User: The target is methylated-DNA--protein-cysteine methyltransferase from Chloroflexota.

Target sequence: MNLDEKEIGLTVFETALGWIGVAASGRGIVALNLPRPTREAALSDLRARWPKADLLSEEALGDLGDQLRRYAAGEGVAFRVDLDLSHQTPFRRRVLEATLRIPYGETRSYAWIARQIGKPKAYRAVGQALRANPIPILIPCHRVVASDGGLRGYAGGLEMKRRLLALERG

Starting minibinder: SEELFRQLREAIFKLELLLERYKRSGRKDKKIKREIERIIREIKRLIRELRRRVPPSDRYYFDAQAKAAYKVIARFN

Folding the sequences together gives this model.
Amino acid sequence: MNLDEKEIGLTVFETALGWIGVAASGRGIVALNLPRPTREAALSDLRARWPKADLLSEEALGDLGDQLRRYAAGEGVAFRVDLDLSHQTPFRRRVLEATLRIPYGETRSYAWIARQIGKPKAYRAVGQALRANPIPILIPCHRVVASDGGLRGYAGGLEMKRRLLALERG
Amino acid sequence: SEELFRQLREAIFKLELLLERYKRSGRKDKKIKREIERIIREIKRLIRELRRRVPPSDRYYFDAQAKAAYKVIARFN
């Protein structure tokens, strides 16, 4: 199911990690792009996917900008935001929902996620679903690591994953 | 109160989209104007209801949402 572009609004937020681009529908956030060094880069990434979507004020998303800025400054934020996962397969949705339950500053294994969703042998498929996470940071896939502490992969690259984990350690 | 917050977040977002469409119409589309006015009334109702029900632990979050809502509403005028 594809989202109607006219129902999508775009926002960009300046944070200590850089510029975060977000796409949202009336049901909630549909995508978050990991930080870019400039506003223009963050906006360009969003417009490559939704070239006709309106750029909205950050107030259109309530206080999400404040939440993201506090997170980027190292605060232990429990994000309060609606997520629009209507585009996700049932398997991917279950993986992302289990990932949402990992508290700030903690990590869990891929095997732990697989057990949470009732598919304990599906750890490779879990990894694929997490690398395809459309809403990183808000769905904290960076908190999922190998049982030995190894990072394996991340949609924004391992340096970003290390950066986010280090931020949460304080 | 969580359902009320969800409704408020959705209403704020929809208001901003309608305001953009209204602006593109040259602020002349009476159907969009009526829908904006309806959503503004709904936002104010949700804020009043939340103010009565919000626990102290949610007060900061509520104040932030209400502030964002009124900033978007102010763009109508």
């Amino acid at each position: 199911m594809n989202l109607d572009e006219k129902e999508i609004g775009l926002t960009v937020f300046e944070t200590a990690l850089g510029w975060i681009g977000v796409a949202a529908s009336g049901r909630g956030i549909v995508a978050l792009n990991l930080p870019r060094p400039t506003r223009e880069a963050a906006l360009s990434d969003l417009r490559a996917r939704w070239p006709k979507a309106d750029l909205l004020s950050e107030e259109a998303l309530g206080d999400l900008g404040d939440q993201l800025r506090r997170y980027a400054a190292g605060e232990g934020v429990a994000f309060r935001v609606d997520l629009d996962l209507s585009h996700q397969t049932p398997f991917r949705r279950r993986v992302l929902e289990a990932t949402l339950r990992i508290p700030y500053g903690e990590t869990r294994s891929y095997a732990w996620i697989a057990r949470q969703i009732g598919k304990p042998k599906a750890y490779r498929a879990v990894g694929q679903a997490l690398r395809a996470n459309p809403i990183p940071i808000l769905i904290p896939c960076h908190r999922v690591v190998a049982s030995d502490g190894g990072l394996r992969g991340y949609a924004g690259g391992l340096e970003m994953k290390r950066r986010l984990l280090a931020l949460e350690r304080g | 109160s969580e359902e009320l917050f969800r409704q408020l977040r959705e209403a704020i977002f929809k208001l901003e989209l309608l305001l953009e469409r209204y602006k593109r119409s040259g602020r002349k589309d009476k159907k969009i104007k009526r829908e904006i006015e309806r959503i503004i009334r709904e936002i104010k109702r949700l804020i009043r209801e939340l103010r009565r029900r919000v626990p102290p632990s949610d007060r900061y979050y509520f104040d932030a949402q209400a502030k964002a809502a009124y900033k978007v509403i102010a763009r109508f005028n």

Expert: All structures and binding effects discussed here are computed predictions, not experimental measurements.

User: The first candidate makes E20K and Y61H in the binder. E20, on helix 1, lies against the target's D54, and Y61, on helix 3, against its D63 and R80. What happens?

Expert: Predicted binding is stronger, and this becomes the working design. K20 hydrogen-bonds to the target's L55 backbone and touches L56, while H61 keeps the R80 contact and hydrogen-bonds to D63. Lysine may relieve repulsion near the acidic D54, and histidine may fit more easily than the larger tyrosine, but their shares cannot be separated.

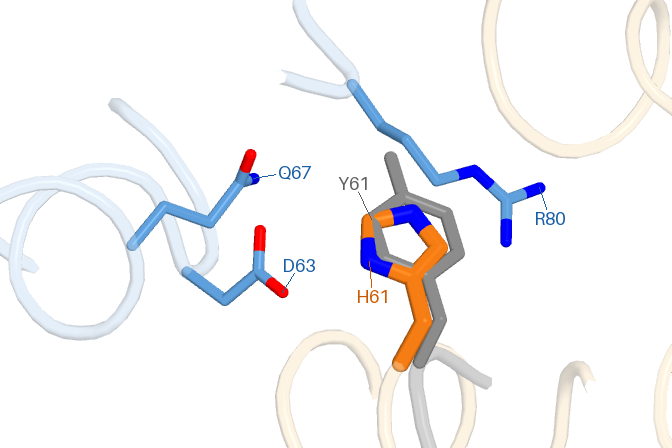
Y61H is shown with the old side chain gray, the new one orange, and target residues D63, Q67 and R80 blue. These views use one predicted model apiece and draw its polar contacts as dashes; the text goes by what most predictions agree on, which may be fewer bonds.

User: What about R6M with A68G? R6, on helix 1, touches the target's D82, and A68, on helix 3, rests against its E59 and G62.

Expert: The modelled interaction gets much weaker, so neither mutation is kept. M6 still reaches D82, but G68 only grazes E59, and the binder's I12 and F13 lose contact with the target's A60 and L61, respectively. Glycine may leave a gap and loosen the helix, while methionine removes a positive charge beside an aspartate.

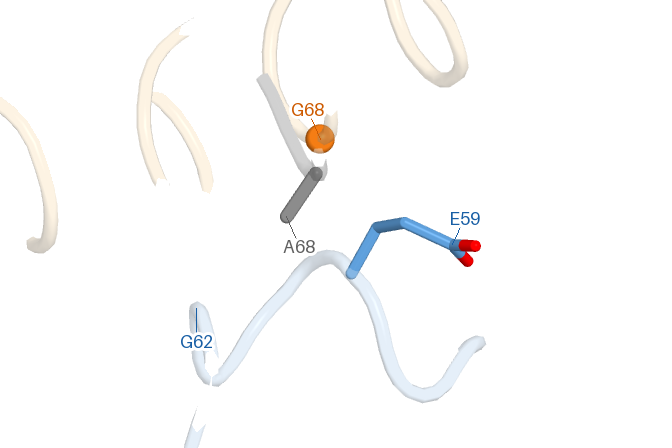
A68G is shown beside target residues E59 and G62.

User: Suppose F13H is paired with A68T. F13, on helix 1, nestles among the target's G9, A24, S25, G26, L56 and L61, and A68 meets E59 and G62.

Expert: This is predicted to weaken binding greatly, and the working design stays. The binder cannot be placed reliably, so its new contacts are unknown. Plausibly, polar histidine suits that largely nonpolar patch poorly, and branched threonine is awkward in a closely fitted helix.

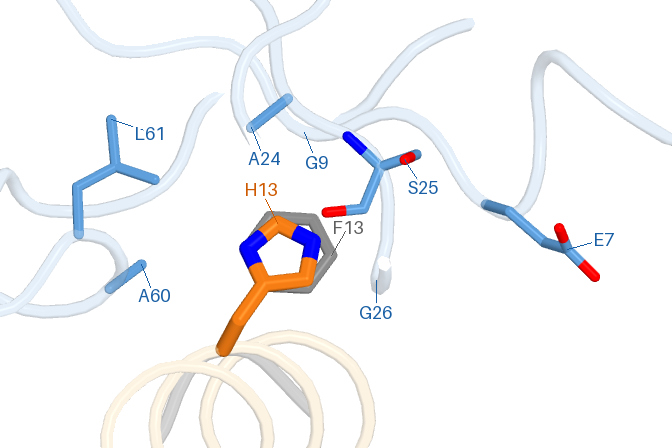
F13H appears with target residues including G9, A24, S25, G26 and L61.

User: How do L17M and R24Y fare? Both are on helix 1, where L17 touches the target's E7 and L56, and R24 forms a salt bridge with its D54.

Expert: Predicted binding is about the same, and the pair is not adopted. M17 keeps both of leucine's partners, while Y24 finds no lasting contact. Methionine seems a fair substitute, and the salt bridge appears dispensable.

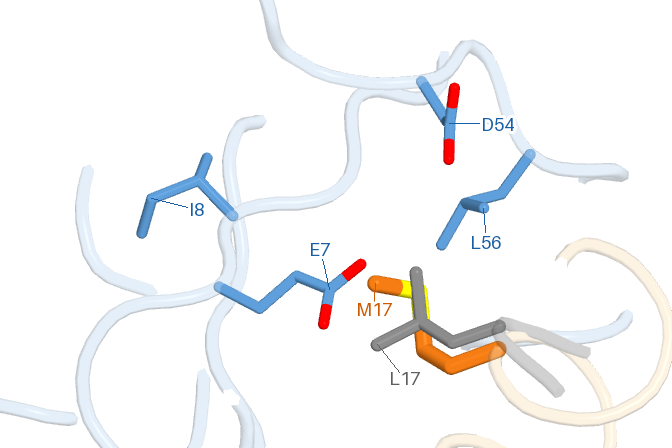
L17M is drawn with target residues E7, I8, D54 and L56.

User: And I12R with A68K? I12, on helix 1, leans on the target's A60, and A68 on its E59 and G62.

Expert: Predicted binding is far weaker, so the candidate is dropped. The binder shifts, with R12 only brushing A60 and G62, and K68 scarcely reaching G62. Some contacts form elsewhere, but the salt bridge from the binder's E2 to the target's R80 goes. Long, charged side chains probably fit badly where compact nonpolar ones let the surfaces meet.

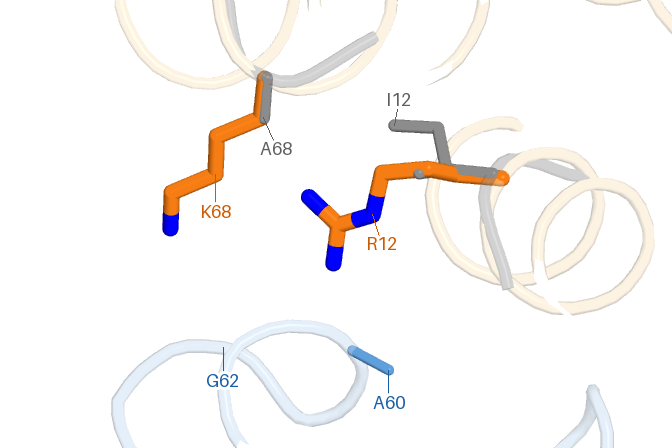
A68K and I12R are shown near target residues A60 and G62, with the old binder laid onto the new pose.

User: What do R24Q and R75L do? R24 pairs with the target's D54, and R75, on helix 3, hydrogen-bonds to its S57.

Expert: They leave the modelled interaction essentially unchanged and are not carried forward. Q24 hardly reaches D54 and L75 has no steady partner, though the binder's F13 gains a backbone hydrogen bond with the target's A60. Neither arginine looks essential.

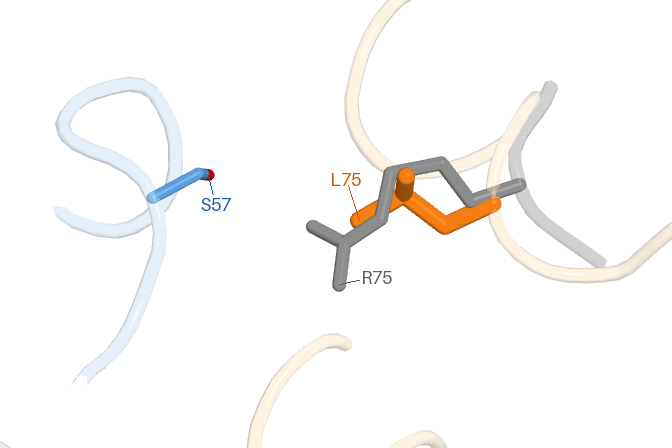
R75L is shown with target residue S57.

User: Consider E16P and H61F. E16, on helix 1, lies against the target's L56, S57 and A60, hydrogen-bonding to the side chain and backbone of S57. The binder's H61 bonds to D63 and touches R80.

Expert: The pair is predicted to weaken binding and is set aside. P16 retains only A60, F61 touches D63 and R80 without the hydrogen bond, and the binder's Y60 loses the target's D66. Proline probably distorts helix 1, and the larger ring at 61 may disturb its neighbour.

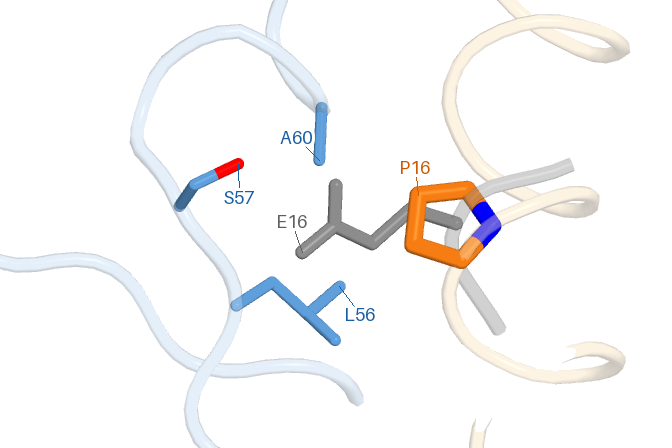
E16P appears beside target residues L56, S57 and A60.

User: What follows from F13I and A64S? F13 covers the target patch around A24, L56 and L61, while A64, on helix 3, touches the target's D63.

Expert: The modelled interaction gets weaker, and the working design stands. I13 reaches only L61, whereas S64 still touches D63. Isoleucine likely cannot span the surface that a flat ring covers, though serine may also contribute.

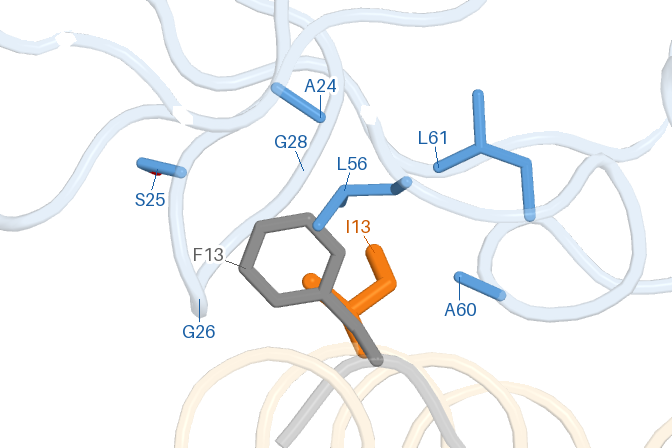
F13I is drawn among target residues including A24, S25, G26, L56 and L61.

User: How about K20S with A68M? K20 bonds to the target's L55 backbone and touches L56, and A68 sits against its E59 and G62.

Expert: Binding is predicted to be much weaker, so both are discarded. S20 merely skims D54. M68 keeps E59 and G62, but the binder's K71 loses its salt bridge to E59. Serine seems too short to replace lysine, and methionine's bulk may disrupt the arrangement around E59.

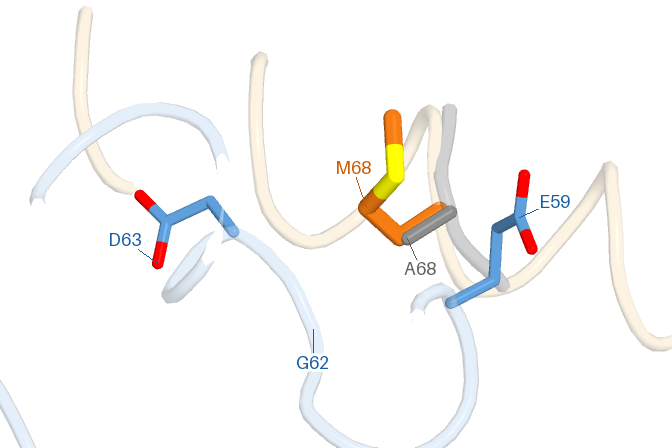
A68M is shown with target residues E59, G62 and D63.

User: What comes of Q65N and R75Q? On helix 3, Q65 touches the target's G62 and D63 and hydrogen-bonds to D63, while R75 bonds to its S57.

Expert: These are predicted to strengthen binding, and they join E20K and Y61H in the working design. N65 lies against D63 and hydrogen-bonds to both its side chain and its backbone. Q75 keeps the S57 bond, and the binder's K20 gains contact with the target's D54. The shorter amide may align better with D63, though neither mutation is tested alone.

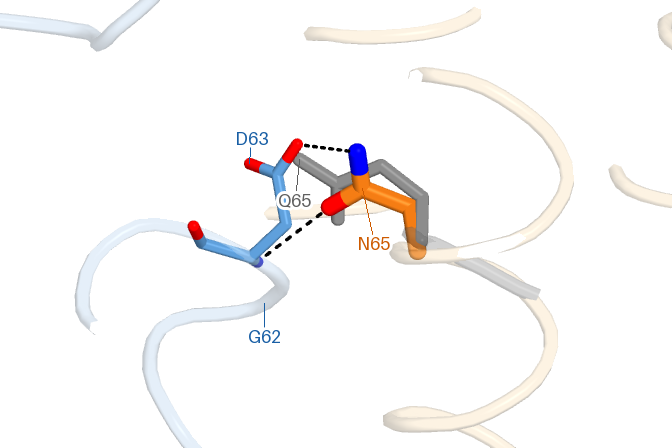
Q65N appears with target residues G62 and D63.

User: Take H61Y with V72W. H61 bonds to the target's D63 and touches R80, and V72, also on helix 3, contacts its E59.

Expert: The modelled interaction becomes far weaker, so H61 and V72 remain. Y61 touches D63 and R80 without a hydrogen bond, W72 lies against S57 instead of E59, and the binder's Y60 loses its bond to the target's D66. Either large ring could be crowding this face of helix 3.

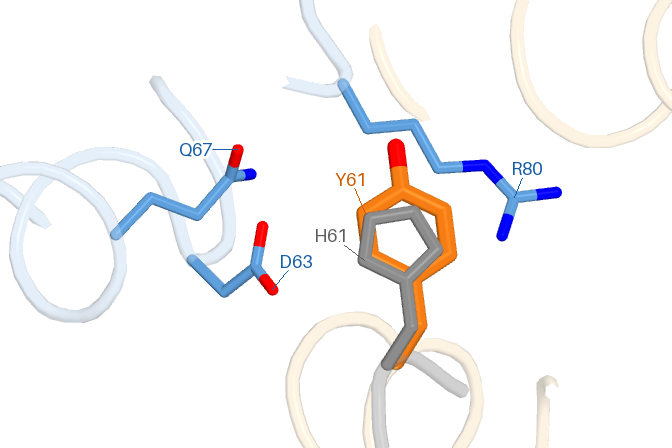
H61Y is drawn beside target residues D63, Q67 and R80.

User: What about K14R and E35Q? K14, on helix 1, touches the target's L3, and E35, on helix 2, just brushes its M1 and N2.

Expert: Predicted binding hardly moves, and the working design is retained. R14 grazes the target's G26, Q35 has no stable contact, and the binder's E10 no longer sits near the like-charged E5 of the target. These positions probably contribute little, or small effects cancel.

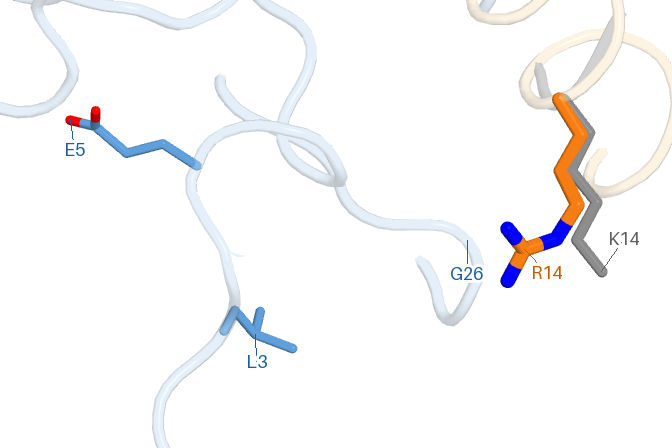
K14R is shown with target residues L3, E5 and G26.

User: And I12F with V72I? I12 rests on the target's A60, and V72 on its E59.

Expert: Predicted binding is weaker, so neither is kept. F12 touches A60 and G62, and I72 still meets E59, so their own contacts do not explain the result. The binder's F13 does lose the target's L61, suggesting that added bulk nudges it out of place.

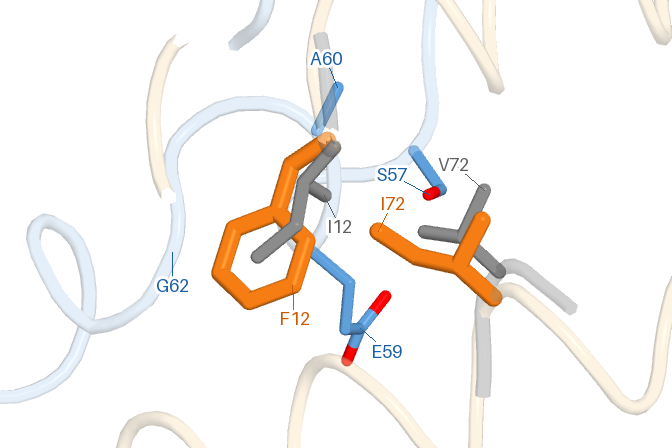
I12F and V72I appear with target residues S57, E59, A60 and G62.

User: Suppose the mutations are E16A and H61A. E16 hydrogen-bonds to the target's S57 and touches L56 and A60, while H61 bonds to its D63 and touches R80.

Expert: The modelled interaction stays about as strong, and the candidate is not adopted. A16 still contacts L56 and A60, while A61 only skims D63 and R80. The lost hydrogen bonds apparently matter little overall. Preserving the helix at 16 and avoiding bulk at 61 may count for more.

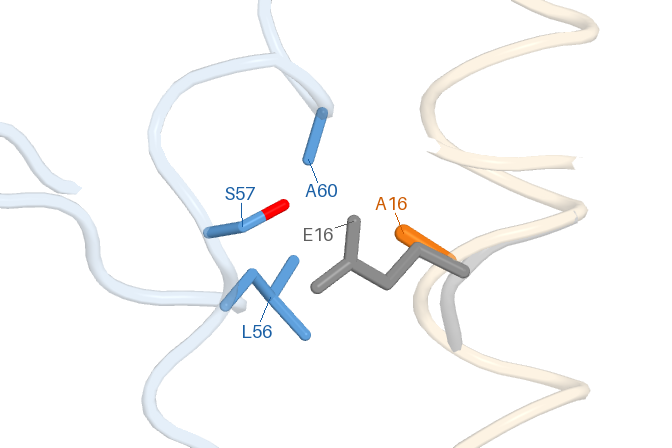
E16A is drawn with target residues L56, S57 and A60.

User: How do A68V and Q75N fare? A68 touches the target's E59 and G62, and Q75 hydrogen-bonds to its S57.

Expert: They are predicted to weaken binding, and the working design stays. V68 keeps both partners, N75 makes no lasting contact, and the binder's E16 and K20 no longer sit snugly against the target's S57 and D54, respectively. Since R75L gives up the S57 bond without evident cost, valine's branched bulk is the likelier cause, though it is not isolated.

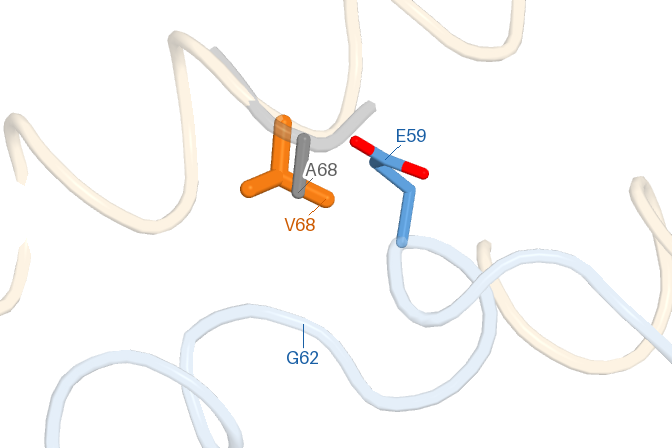
A68V is shown beside target residues E59 and G62.

User: Which design is best overall, and what does this target want from a binder?

Expert: The best carries E20K, Y61H, Q65N and R75Q, and its predicted binding is far stronger than that of the starting design, with a confidently modelled interface.

Final sequence: SEELFRQLREAIFKLELLLKRYKRSGRKDKKIKREIERIIREIKRLIRELRRRVPPSDRYHFDANAKAAYKVIAQFN

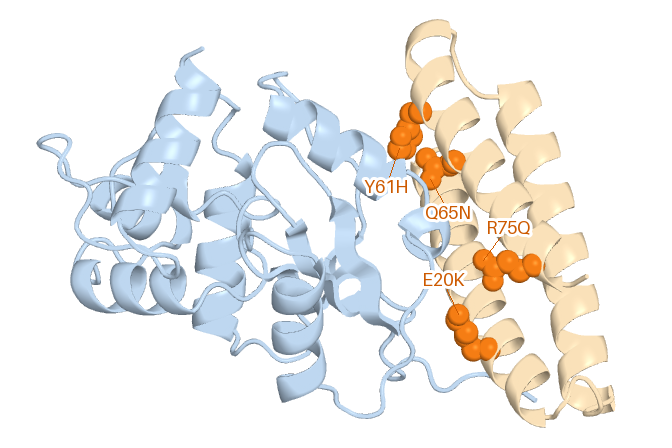
The final complex shows the target in pale blue and the binder in pale orange, with side chains that differ from the start as orange spheres.

The predictions favor a close fit along binder helices 1 and 3, although paired mutations make each position's role an inference. On helix 1, they favor phenylalanine at 13 across the target's A24 to G26, L56 and L61, isoleucine at 12 against A60, and lysine at 20 reaching the L55 backbone beside D54.

On helix 3, they favor asparagine at 65 and a modest side chain, histidine or alanine, at 61, both facing the target's D63. Alanine at 68 and valine at 72 suit the surface around its E59, and every candidate replacing A68, whether with something smaller or larger, has weaker predicted binding. Salt bridges from the binder's E2 and D58 to R80, R9 to D82, and K71 to E59 surround this core but are not tested directly.

Binder positions 14, 17, 24, 35 and 75 appear more forgiving, and 16 accepts alanine. The predictions argue against proline or glycine within the contact helices, smaller or polar replacements for F13, and extra bulk at 12, 61, 68 or 72.